# Editing an antibody against a Vulcanisaeta metallophosphoesterase

The surface covered by this antibody consists of two helical stretches, neighbouring loops and a short piece of strand, and it is rich in charged side chains. It belongs to a metallophosphoesterase family protein from Vulcanisaeta, possibly a single domain. All structures and binding outcomes here were computed, not measured.

Target sequence: MVARILATADIHSPKYFPRFREAVKGLGRFDAIFIAGDLMKEGKIEGLKILINELKKLSDTIIAVPGNEEYDEVMPRARELDVIKWLDDDVIKLTINDVTLRIIGSKGSLERPTTWQLKHIPHITDTYRRRVEWLKKTINSSRELTILLMHYTPTFKTLQGEDQGFGRVLGGLGI

Starting antibody Fv: VH: QVQLKESGPGLVAPSQSLSITCTVSGFSLTDYEVHWVRQPPGKGLEWLGVIYYNGDKDYNSALMSRLSINRDNSKSQVFLKLNSLQTDDTAIYYCARVEKGTPGAFAYWGQGTLVTVSA VL: DIQMTQSPASLSASVGETVTITCRASENVNNKLAWYQHKQGKSPQLLVYNAVYRLEGVPSRFSGSGSGTQFSLKINSLQPEDFGSYYCQHYYKYPLTFGGGTKLEIK

Co-folded model of the target and the binder:
Amino acid sequence: MVARILATADIHSPKYFPRFREAVKGLGRFDAIFIAGDLMKEGKIEGLKILINELKKLSDTIIAVPGNEEYDEVMPRARELDVIKWLDDDVIKLTINDVTLRIIGSKGSLERPTTWQLKHIPHITDTYRRRVEWLKKTINSSRELTILLMHYTPTFKTLQGEDQGFGRVLGGLGI
Amino acid sequence: QVQLKESGPGLVAPSQSLSITCTVSGFSLTDYEVHWVRQPPGKGLEWLGVIYYNGDKDYNSALMSRLSINRDNSKSQVFLKLNSLQTDDTAIYYCARVEKGTPGAFAYWGQGTLVTVSA
Amino acid sequence: DIQMTQSPASLSASVGETVTITCRASENVNNKLAWYQHKQGKSPQLLVYNAVYRLEGVPSRFSGSGSGTQFSLKINSLQPEDFGSYYCQHYYKYPLTFGGGTKLEIK
């Protein structure tokens, strides 16, 4: 039995929503959709709602991590919509076709905060440190088949110590 | 500096409407959301609702049939209206603002205004 | 709606003691949790946000911990000015909700 998974990122709805819709045209439904951040443009909930209407046609299981465009201020509203399961330094188990996957979701860390982040985000260096510690502990806490869903991907050296059925790292550095 | 101040009627009869004004200074309502919270005597804090920077609103589901929040950006004022008052609507009413990057964590509060609903 | 359960509902302690107040969320709220101090006749004051970060100006004797569904506020070496009520509050998703409060009385 084969699972169909859609993995994407950086739609910045509504900006790239037409390209996304064209790309998924005719592909049918998916067992799950994973989105590695930047679903909406500039923290605008309206863009997220547009994207959600399309995502619901493609799957009943939609899992995302916040990216740079998911401003902290909008996230309580985004979570209230109850369509996307948001993983913000969080873990969920998902069973597809009798296979259980462990999904670890995080915005991730840059090797160093940007100049803007250092200036405007309180405690950002400590936040990155705590997140890296949490990721290492959580990845190593189980040998279950694991997918790591991230907006900022860590280097392969950060992930090299794993010997479990580790899934593909999803996402990338934000633009 | 950021300040918020509530002005309300004090005493209101049951079945009437409550109107409270939150006057803000030190920031623009088009940049920050404003929340309403109340505390009935001898009880805990209860979140009532929010008006967002763009004028959108969310309300406590238990009160949403009776509650409305509006604003006048040019006067730096946010308005709370609660209809069909009952005696258990007696409370201290606060307006509050978040700090950037901590949505829903209220770093700034008004002094509060006591509203008593009594026959 | 996410329910926040605080314990204890009231607590008596002497100056210099260390106390811990706990808060349980009915759902995972990650680290989206705040702690407030509320003294009679005053507005609530934010102490801790994102579960662990003290607001600037809050004394270091206050510390928050926890994540997910279990949270604590610890007050080391109680001072006379620490009496009052304490509330946890989540901001994971709307509606926002507060815990029932803890009344701290200083003997």
């Amino acid at each position: 039995m084969v699972a169909r998974i859609l993995a994407t990122a950086d739609i910045h709805s509504p900006k790239y929503f037409p390209r996304f819709r064209e790309a998924v045209k005719g592909l049918g439904r998916f067992d799950a959709i994973f989105i590695a951040g930047d679903l909406m443009k500039e923290g605008k909930i309206e863009g997220l709602k547009i994207l959600i209407n399309e995502l619901k046609k493609l799957s009943d299981t939609i899992i995302a991590v916040p990216g740079n465009e998911e401003y902290d201020e909008v996230m309580p509203r985004a979570r209230e919509l109850d369509v996307i399961k948001w993983l913000d330094d969080d873990v969920i188990k998902l069973t597809i076709n009798d296979v259980t996957l462990r999904i670890i979701g995080s915005k991730g860390s840059l090797e160093r905060p940007t100049t803007w982040q250092l200036k405007h985000i309180p405690h950002i260096t400590d936040t990155y440190r705590r997140r890296v510690e949490w990721l290492k502990k959580t990845i190593n806490s189980s040998r279950e088949l694991t997918i790591l869903l991230m907006h900022y991907t860590p280097t392969f050296k950060t992930l090299q110590g794993e010997d479990q059925g580790f899934g593909r790292v999803l996402g990338g550095l934000g633009i | 500096q950021v300040q918020l101040k509530e002005s309300g009627p004090g005493l209101v009869a049951p079945s009437q409407s409550l109107s409270i004004t939150c006057t803000v200074s030190g920031f623009s309502l088009t940049d920050y959301e404003v929340h309403w919270v109340r505390q009935p005597p001898g009880k805990g804090l209860e979140w009532l609702g929010v008006i967002y920077y763009n004028g959108d609103k969310d309300y406590n589901s238990a009160l949403m049939s009776r509650l409305s929040i509006n604003r006048d950006n040019s006067k730096s004022q946010v308005f709370l209206k609660l209809n069909s008052l009952q005696t258990d609507d007696t409370a201290i009413y606060y307006c509050a603002r978040v700090e950037k990057g901590t949505p829903g964590a209220f770093a700034y509060w008004g002094q509060g205004t006591l509203v008593t609903v009594s026959a | 709606d996410i329910q926040m359960t605080q314990s204890p509902a009231s607590l008596s302690a002497s100056v210099g003691e260390t106390v811990t107040i706990t808060c349980r969320a009915s759902e995972n709220v990650n680290n989206k949790l705040a702690w407030y101090q509320h003294k009679q006749g005053k507005s609530p004051q934010l102490l801790v946000y994102n579960a662990v970060y003290r607001l600037e100006g809050v004394p270091s004797r206050f510390s928050g911990s926890g994540s997910g569904t279990q949270f604590s506020l610890k007050i080391n070496s109680l001072q006379p000015e620490d009496f009052g009520s304490y509330y946890c509050q989540h901001y994971y998703k709307y509606p926002l909700t507060f815990g029932g409060g803890t009344k701290l009385e200083i003997k």

Numbering runs sequentially along each chain. Each candidate was made from, and compared with, the template, meaning the best design so far. The first template had no reliably modelled position on the target.

## 1. Heavy-chain Lys100Pro

Heavy-chain Lys100Pro reduced predicted binding. Proline removed a positive charge and constrained the CDR-H3 backbone, but neither version docked convincingly, so contacts could not explain the loss.

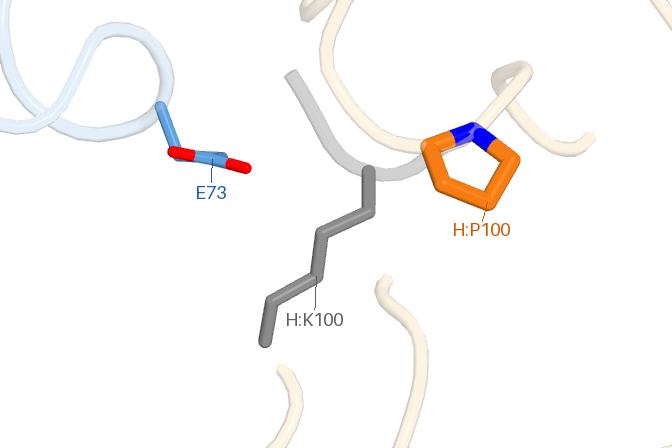
Heavy-chain Lys100Pro beside target Glu73, with the old side chain gray, the new one orange and the target blue. Only one of the repeated predictions is pictured each time, with dashes for its possible hydrogen bonds; some don't hold up in repeat predictions, and the text doesn't count them.

## 2. Heavy-chain Thr102Asp and Pro103His, light-chain Tyr53Glu

Together, heavy-chain Thr102Asp and Pro103His and light-chain Tyr53Glu reduced predicted binding. They added two acids across CDR-H3 and CDR-L2, but the pose remained uncertain and no single edit could be blamed.

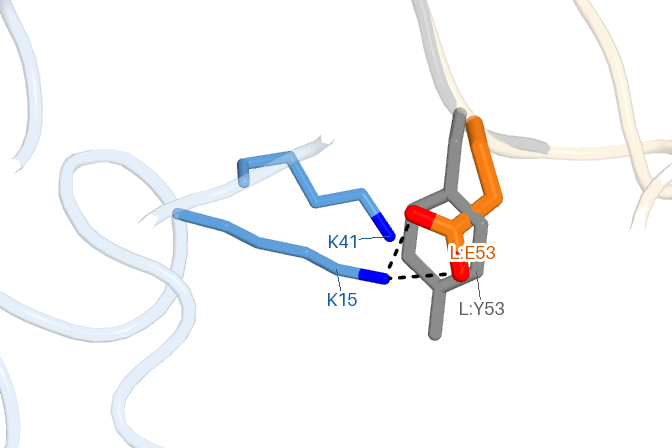
Light-chain Tyr53Glu with target Lys15 and Lys41, the old binder laid onto the new pose.

## 3. Light-chain Tyr94Trp

With light-chain Tyr94Trp, predicted binding was reduced. The larger CDR-L3 ring left the antibody without a trustworthy pose, and so without contacts to interpret. The starting design remained the template.

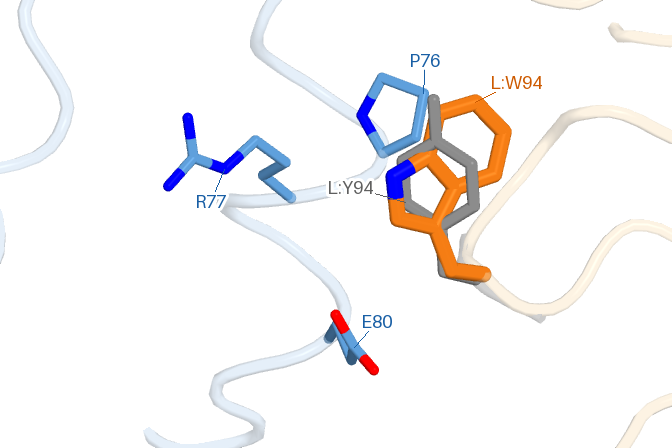
Light-chain Tyr94Trp with target Pro76, Arg77 and Glu80.

## 4. Heavy-chain Glu33Leu and Lys100Pro, light-chain Arg54Leu

Combining heavy-chain Glu33Leu and Lys100Pro with light-chain Arg54Leu greatly improved predicted binding. A defined pose emerged, with heavy-chain Leu33 in CDR-H1 resting against target Glu73. Heavy-chain Pro100 only grazed target Pro122, as light-chain Leu54 did target His123.

Removing an acid beside Glu73 may have relieved repulsion, although this candidate could not separate the three effects. All three edits entered the template.

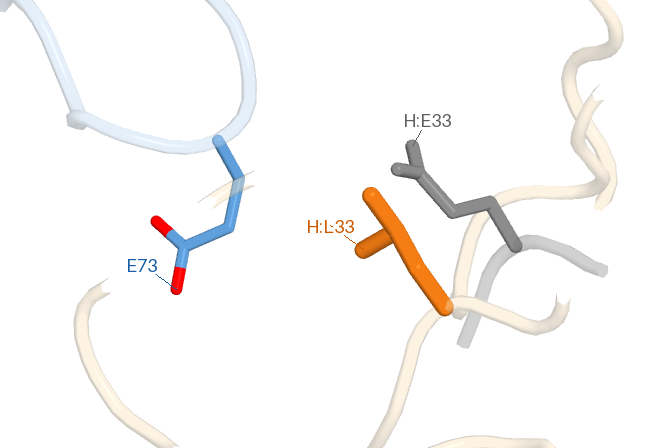
Heavy-chain Glu33Leu with target Glu73.

## 5. Light-chain Tyr53Phe

Light-chain Tyr53Phe left predicted binding essentially unchanged. The CDR-L2 tyrosine had packed against target His123 and Asp126 and hydrogen-bonded to Asp126 and Thr127. Phenylalanine lost those bonds but extended the packing to Thr127 and Arg130, perhaps compensating. Light-chain Lys93 also lost its salt bridge to target Asp82. The template kept tyrosine.

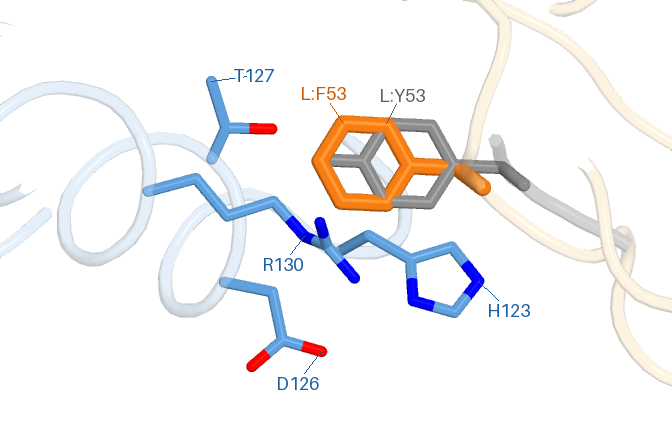
Light-chain Tyr53Phe with target His123, Asp126, Thr127 and Arg130.

## 6. Heavy-chain Leu33Arg

Predicted binding was sharply reduced by heavy-chain Leu33Arg. Leucine had lain against target Glu73, so a positive charge might have seemed complementary, yet the defined pose vanished. The site may suit a compact nonpolar group better than a long, charged one. Leucine stayed.

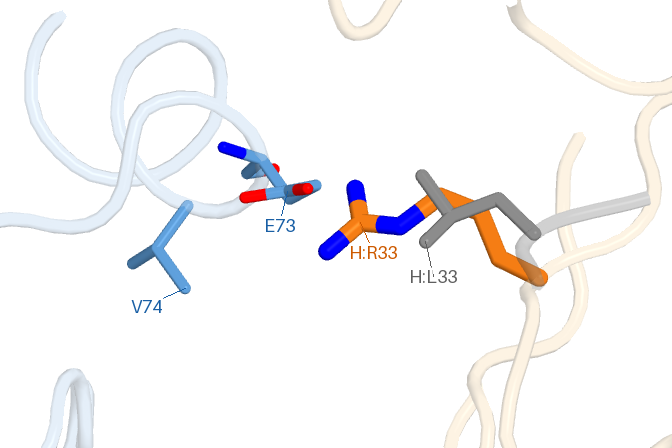
Heavy-chain Leu33Arg with target Glu73 and Val74, the variant laid onto the earlier pose.

## 7. Heavy-chain Tyr53Phe and Gly101Ala, light-chain Tyr53Phe

Heavy-chain Tyr53Phe and Gly101Ala, together with light-chain Tyr53Phe, reduced predicted binding. Heavy-chain Phe53 in CDR-H2 still met target Glu73, while position 101 traded a faint touch on Asp72 for packing against Pro122. Light-chain Phe53 lay against target His123 and Arg130, without tyrosine's hydrogen bonds.

Elsewhere, heavy-chain Asp56 and Pro103 lost their packing against target Arg77 and Pro76, respectively. Since the light-chain edit alone had been neutral, the heavy-chain pair seemed the likelier cause. None was kept.

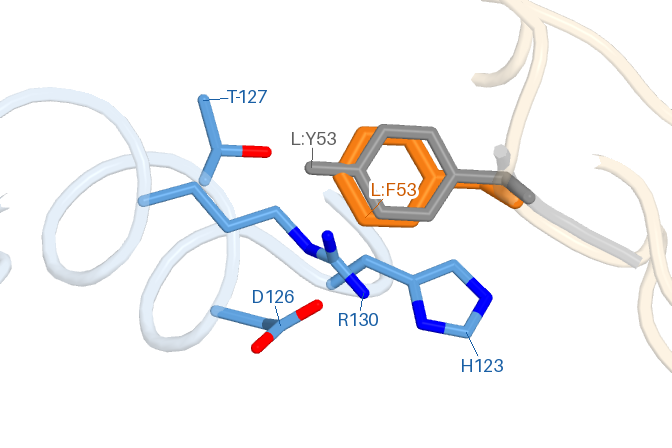
Light-chain Tyr53Phe with target His123, Asp126, Thr127 and Arg130.

## 8. Light-chain Tyr94Arg

Light-chain Tyr94Arg reduced predicted binding. Like tyrosine, arginine packed against target Pro76 and Arg77, and it added a backbone hydrogen bond to Pro76 and a salt bridge to Glu80. However, it also brought positive charge close to Arg77, and light-chain Asn30 lost a hydrogen bond to the backbone of target Asp89. Those costs may have outweighed the gains, and the edit was dropped.

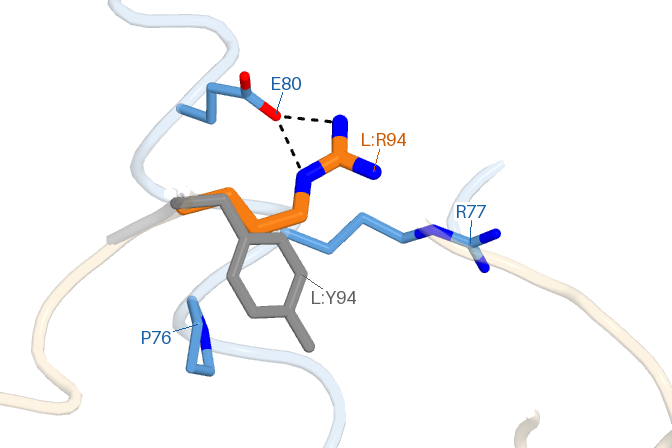
Light-chain Tyr94Arg with target Pro76, Arg77 and Glu80.

## 9. Heavy-chain Leu33Asn and Pro100Leu, light-chain Tyr92Gly

With heavy-chain Leu33Asn and Pro100Leu plus light-chain Tyr92Gly, predicted binding was greatly reduced. No dependable pose remained. In the template, light-chain Tyr92 had packed against target Arg79 and bonded to it through its own backbone. Losing that ring, or leucine's nonpolar contact with target Glu73, could have mattered, as could replacing proline. The template stood.

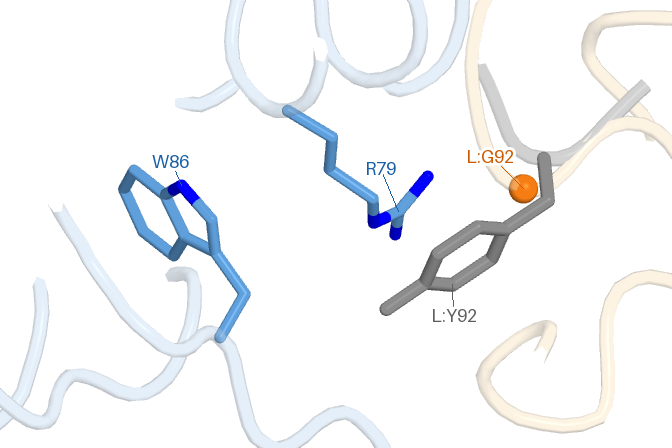
Light-chain Tyr92Gly with target Arg79 and Trp86.

## 10. Light-chain Lys93Tyr

Light-chain Lys93Tyr strongly reduced predicted binding. The CDR-L3 lysine had lain against target Arg79 and formed a salt bridge with Asp82, whereas tyrosine packed against Glu80 instead.

The heavy chain's contacts shifted too: Tyr53 and Asn54 bonded to target Gly43 and Glu46, while Pro103 left target Glu73 and Pro76. Lysine, which was retained, probably helped position the whole antibody. Its salt bridge alone seemed an incomplete explanation, since candidate 5 had lost it harmlessly.

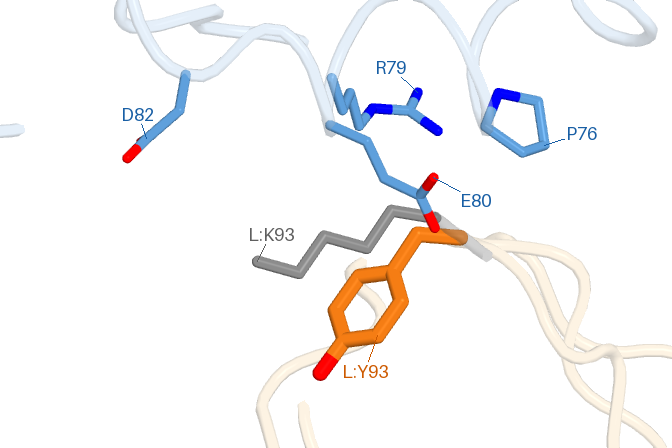
Light-chain Lys93Tyr with target Pro76, Arg79, Glu80 and Asp82.

## 11. Light-chain Val52Ala

After light-chain Val52Ala, predicted binding was about the same. The CDR-L2 valine had touched target Arg130, but alanine made no consistent contact, and light-chain Tyr53 lost its hydrogen bond to target Asp126. These contacts apparently contributed little. Valine remained in the template.

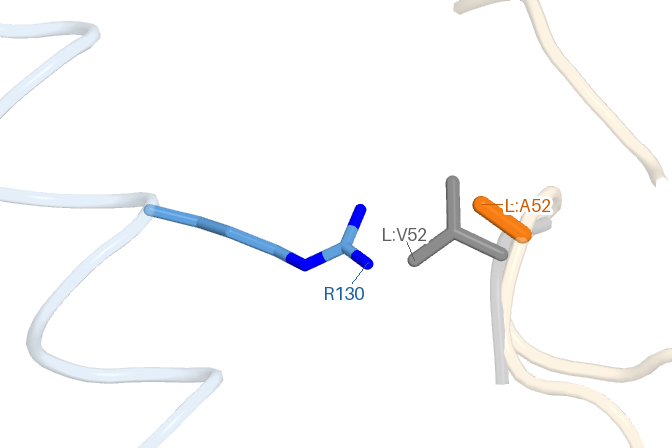
Light-chain Val52Ala with target Arg130.

## 12. Light-chain Tyr94Gly

Light-chain Tyr94Gly improved predicted binding. The ring's packing against target Pro76 and Arg77 gave way to a backbone-to-backbone hydrogen bond with Pro76. Arginine had made that bond too, so glycine's advantage may have been forming it without bulk or charge beside Arg77. This candidate became the template.

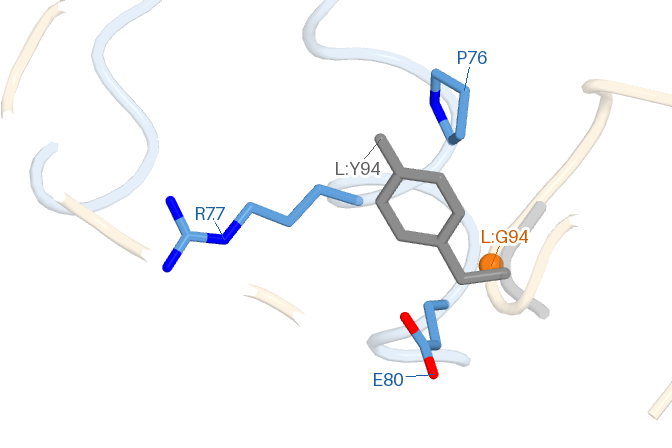
Light-chain Tyr94Gly with target Pro76, Arg77 and Glu80.

## 13. Light-chain Tyr53Phe

On the new template, light-chain Tyr53Phe left predicted binding unchanged. The ring stayed against target His123 and Asp126 and reached Arg130, while hydrogen bonds to Asp126 and Thr127 disappeared. The hydroxyl again looked dispensable, but with no gain, tyrosine stayed.

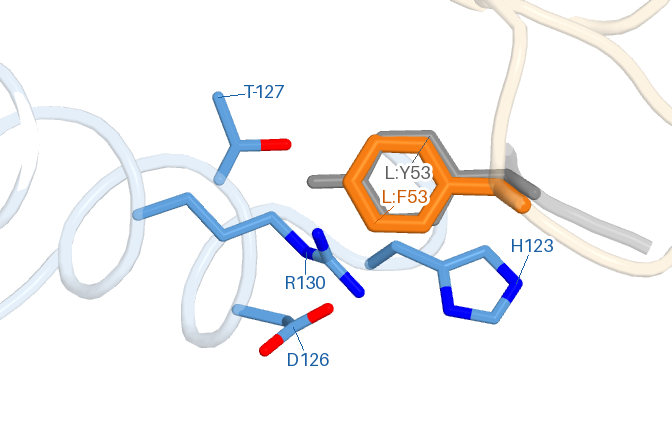
Light-chain Tyr53Phe with target His123, Asp126, Thr127 and Arg130.

## 14. Heavy-chain Asp58His

Predicted binding was improved by heavy-chain Asp58His. The CDR-H2 aspartate had formed a salt bridge with target Arg77 but sat close to the like-charged Glu80. Histidine kept the packing against Arg77 and hydrogen-bonded to Glu80, plausibly turning repulsion into attraction.

Heavy-chain Tyr52 left target Arg77 for Val74 and the backbone of Glu73, and heavy-chain Tyr53 gained packing against Glu73. Although heavy-chain Asp56 also lost its salt bridge to Arg77, the balance was favorable, and the edit joined the template.

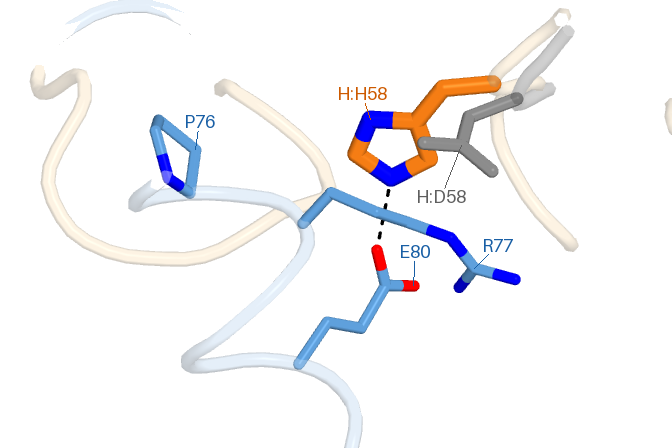
Heavy-chain Asp58His with target Pro76, Arg77 and Glu80.

## 15. Heavy-chain Glu99Ile, light-chain Tyr53Phe and Gly94Tyr

Heavy-chain Glu99Ile with light-chain Tyr53Phe and Gly94Tyr greatly reduced predicted binding. Heavy-chain position 99 had no lasting target contact either way, and light-chain Phe53 lost touch with target Asp126 while reaching Arg130. Light-chain Tyr94 regained packing against target Pro76 and Arg77 but gave up the backbone bond.

Heavy-chain His58 left target Arg77, while heavy-chain Tyr52 and Asp56 returned to it. Undoing the glycine edit probably contributed, though an indirect effect of Ile99 could not be excluded. None was kept.

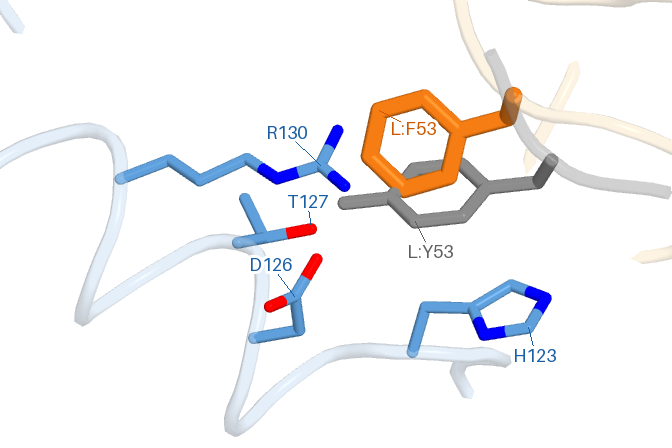
Light-chain Tyr53Phe with target His123, Asp126, Thr127 and Arg130.

## The resulting design

Candidate 14 was the best overall, with a confidently modelled interface and predicted binding far above the start. It carried heavy-chain Glu33Leu, Asp58His and Lys100Pro, and light-chain Arg54Leu and Tyr94Gly.

Final sequence: VH: QVQLKESGPGLVAPSQSLSITCTVSGFSLTDYLVHWVRQPPGKGLEWLGVIYYNGDKHYNSALMSRLSINRDNSKSQVFLKLNSLQTDDTAIYYCARVEPGTPGAFAYWGQGTLVTVSA VL: DIQMTQSPASLSASVGETVTITCRASENVNNKLAWYQHKQGKSPQLLVYNAVYLLEGVPSRFSGSGSGTQFSLKINSLQPEDFGSYYCQHYYKGPLTFGGGTKLEIK

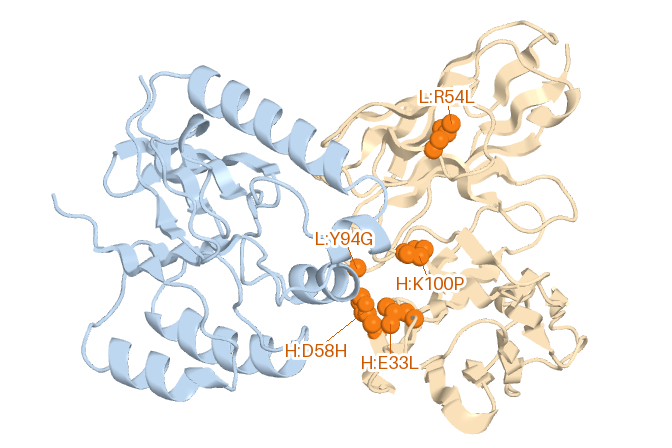
The final complex, with the target pale blue, the binder pale orange and side chains that differ from the start as orange spheres.

## What this target wants

The predictions favor an interface centered on the target helix spanning Asp72 to Glu80. On the heavy chain, they favor nonpolar Leu33 against target Glu73, surrounded by Tyr52, Tyr53 and Pro103, and histidine at 58 between target Arg77 and Glu80.

On the light chain, they favor Tyr92 against target Arg79, Lys93 reaching Asp82, and glycine at 94 bonding to the Pro76 backbone. Light-chain Asn28, Asn30 and Lys32 supplied polar contacts to target Asp88 and Asp90, though these were never edited. Near target His123, either tyrosine or phenylalanine served at light-chain 53.

The predictions argue against charge at heavy-chain 33, an acid at heavy-chain 58, tyrosine at light-chain 93 and bulk at light-chain 94. Where target acids and bases sit side by side, a salt bridge to one can bring repulsion from the other, and at both Arg77 and Glu80 a neutral partner fared better.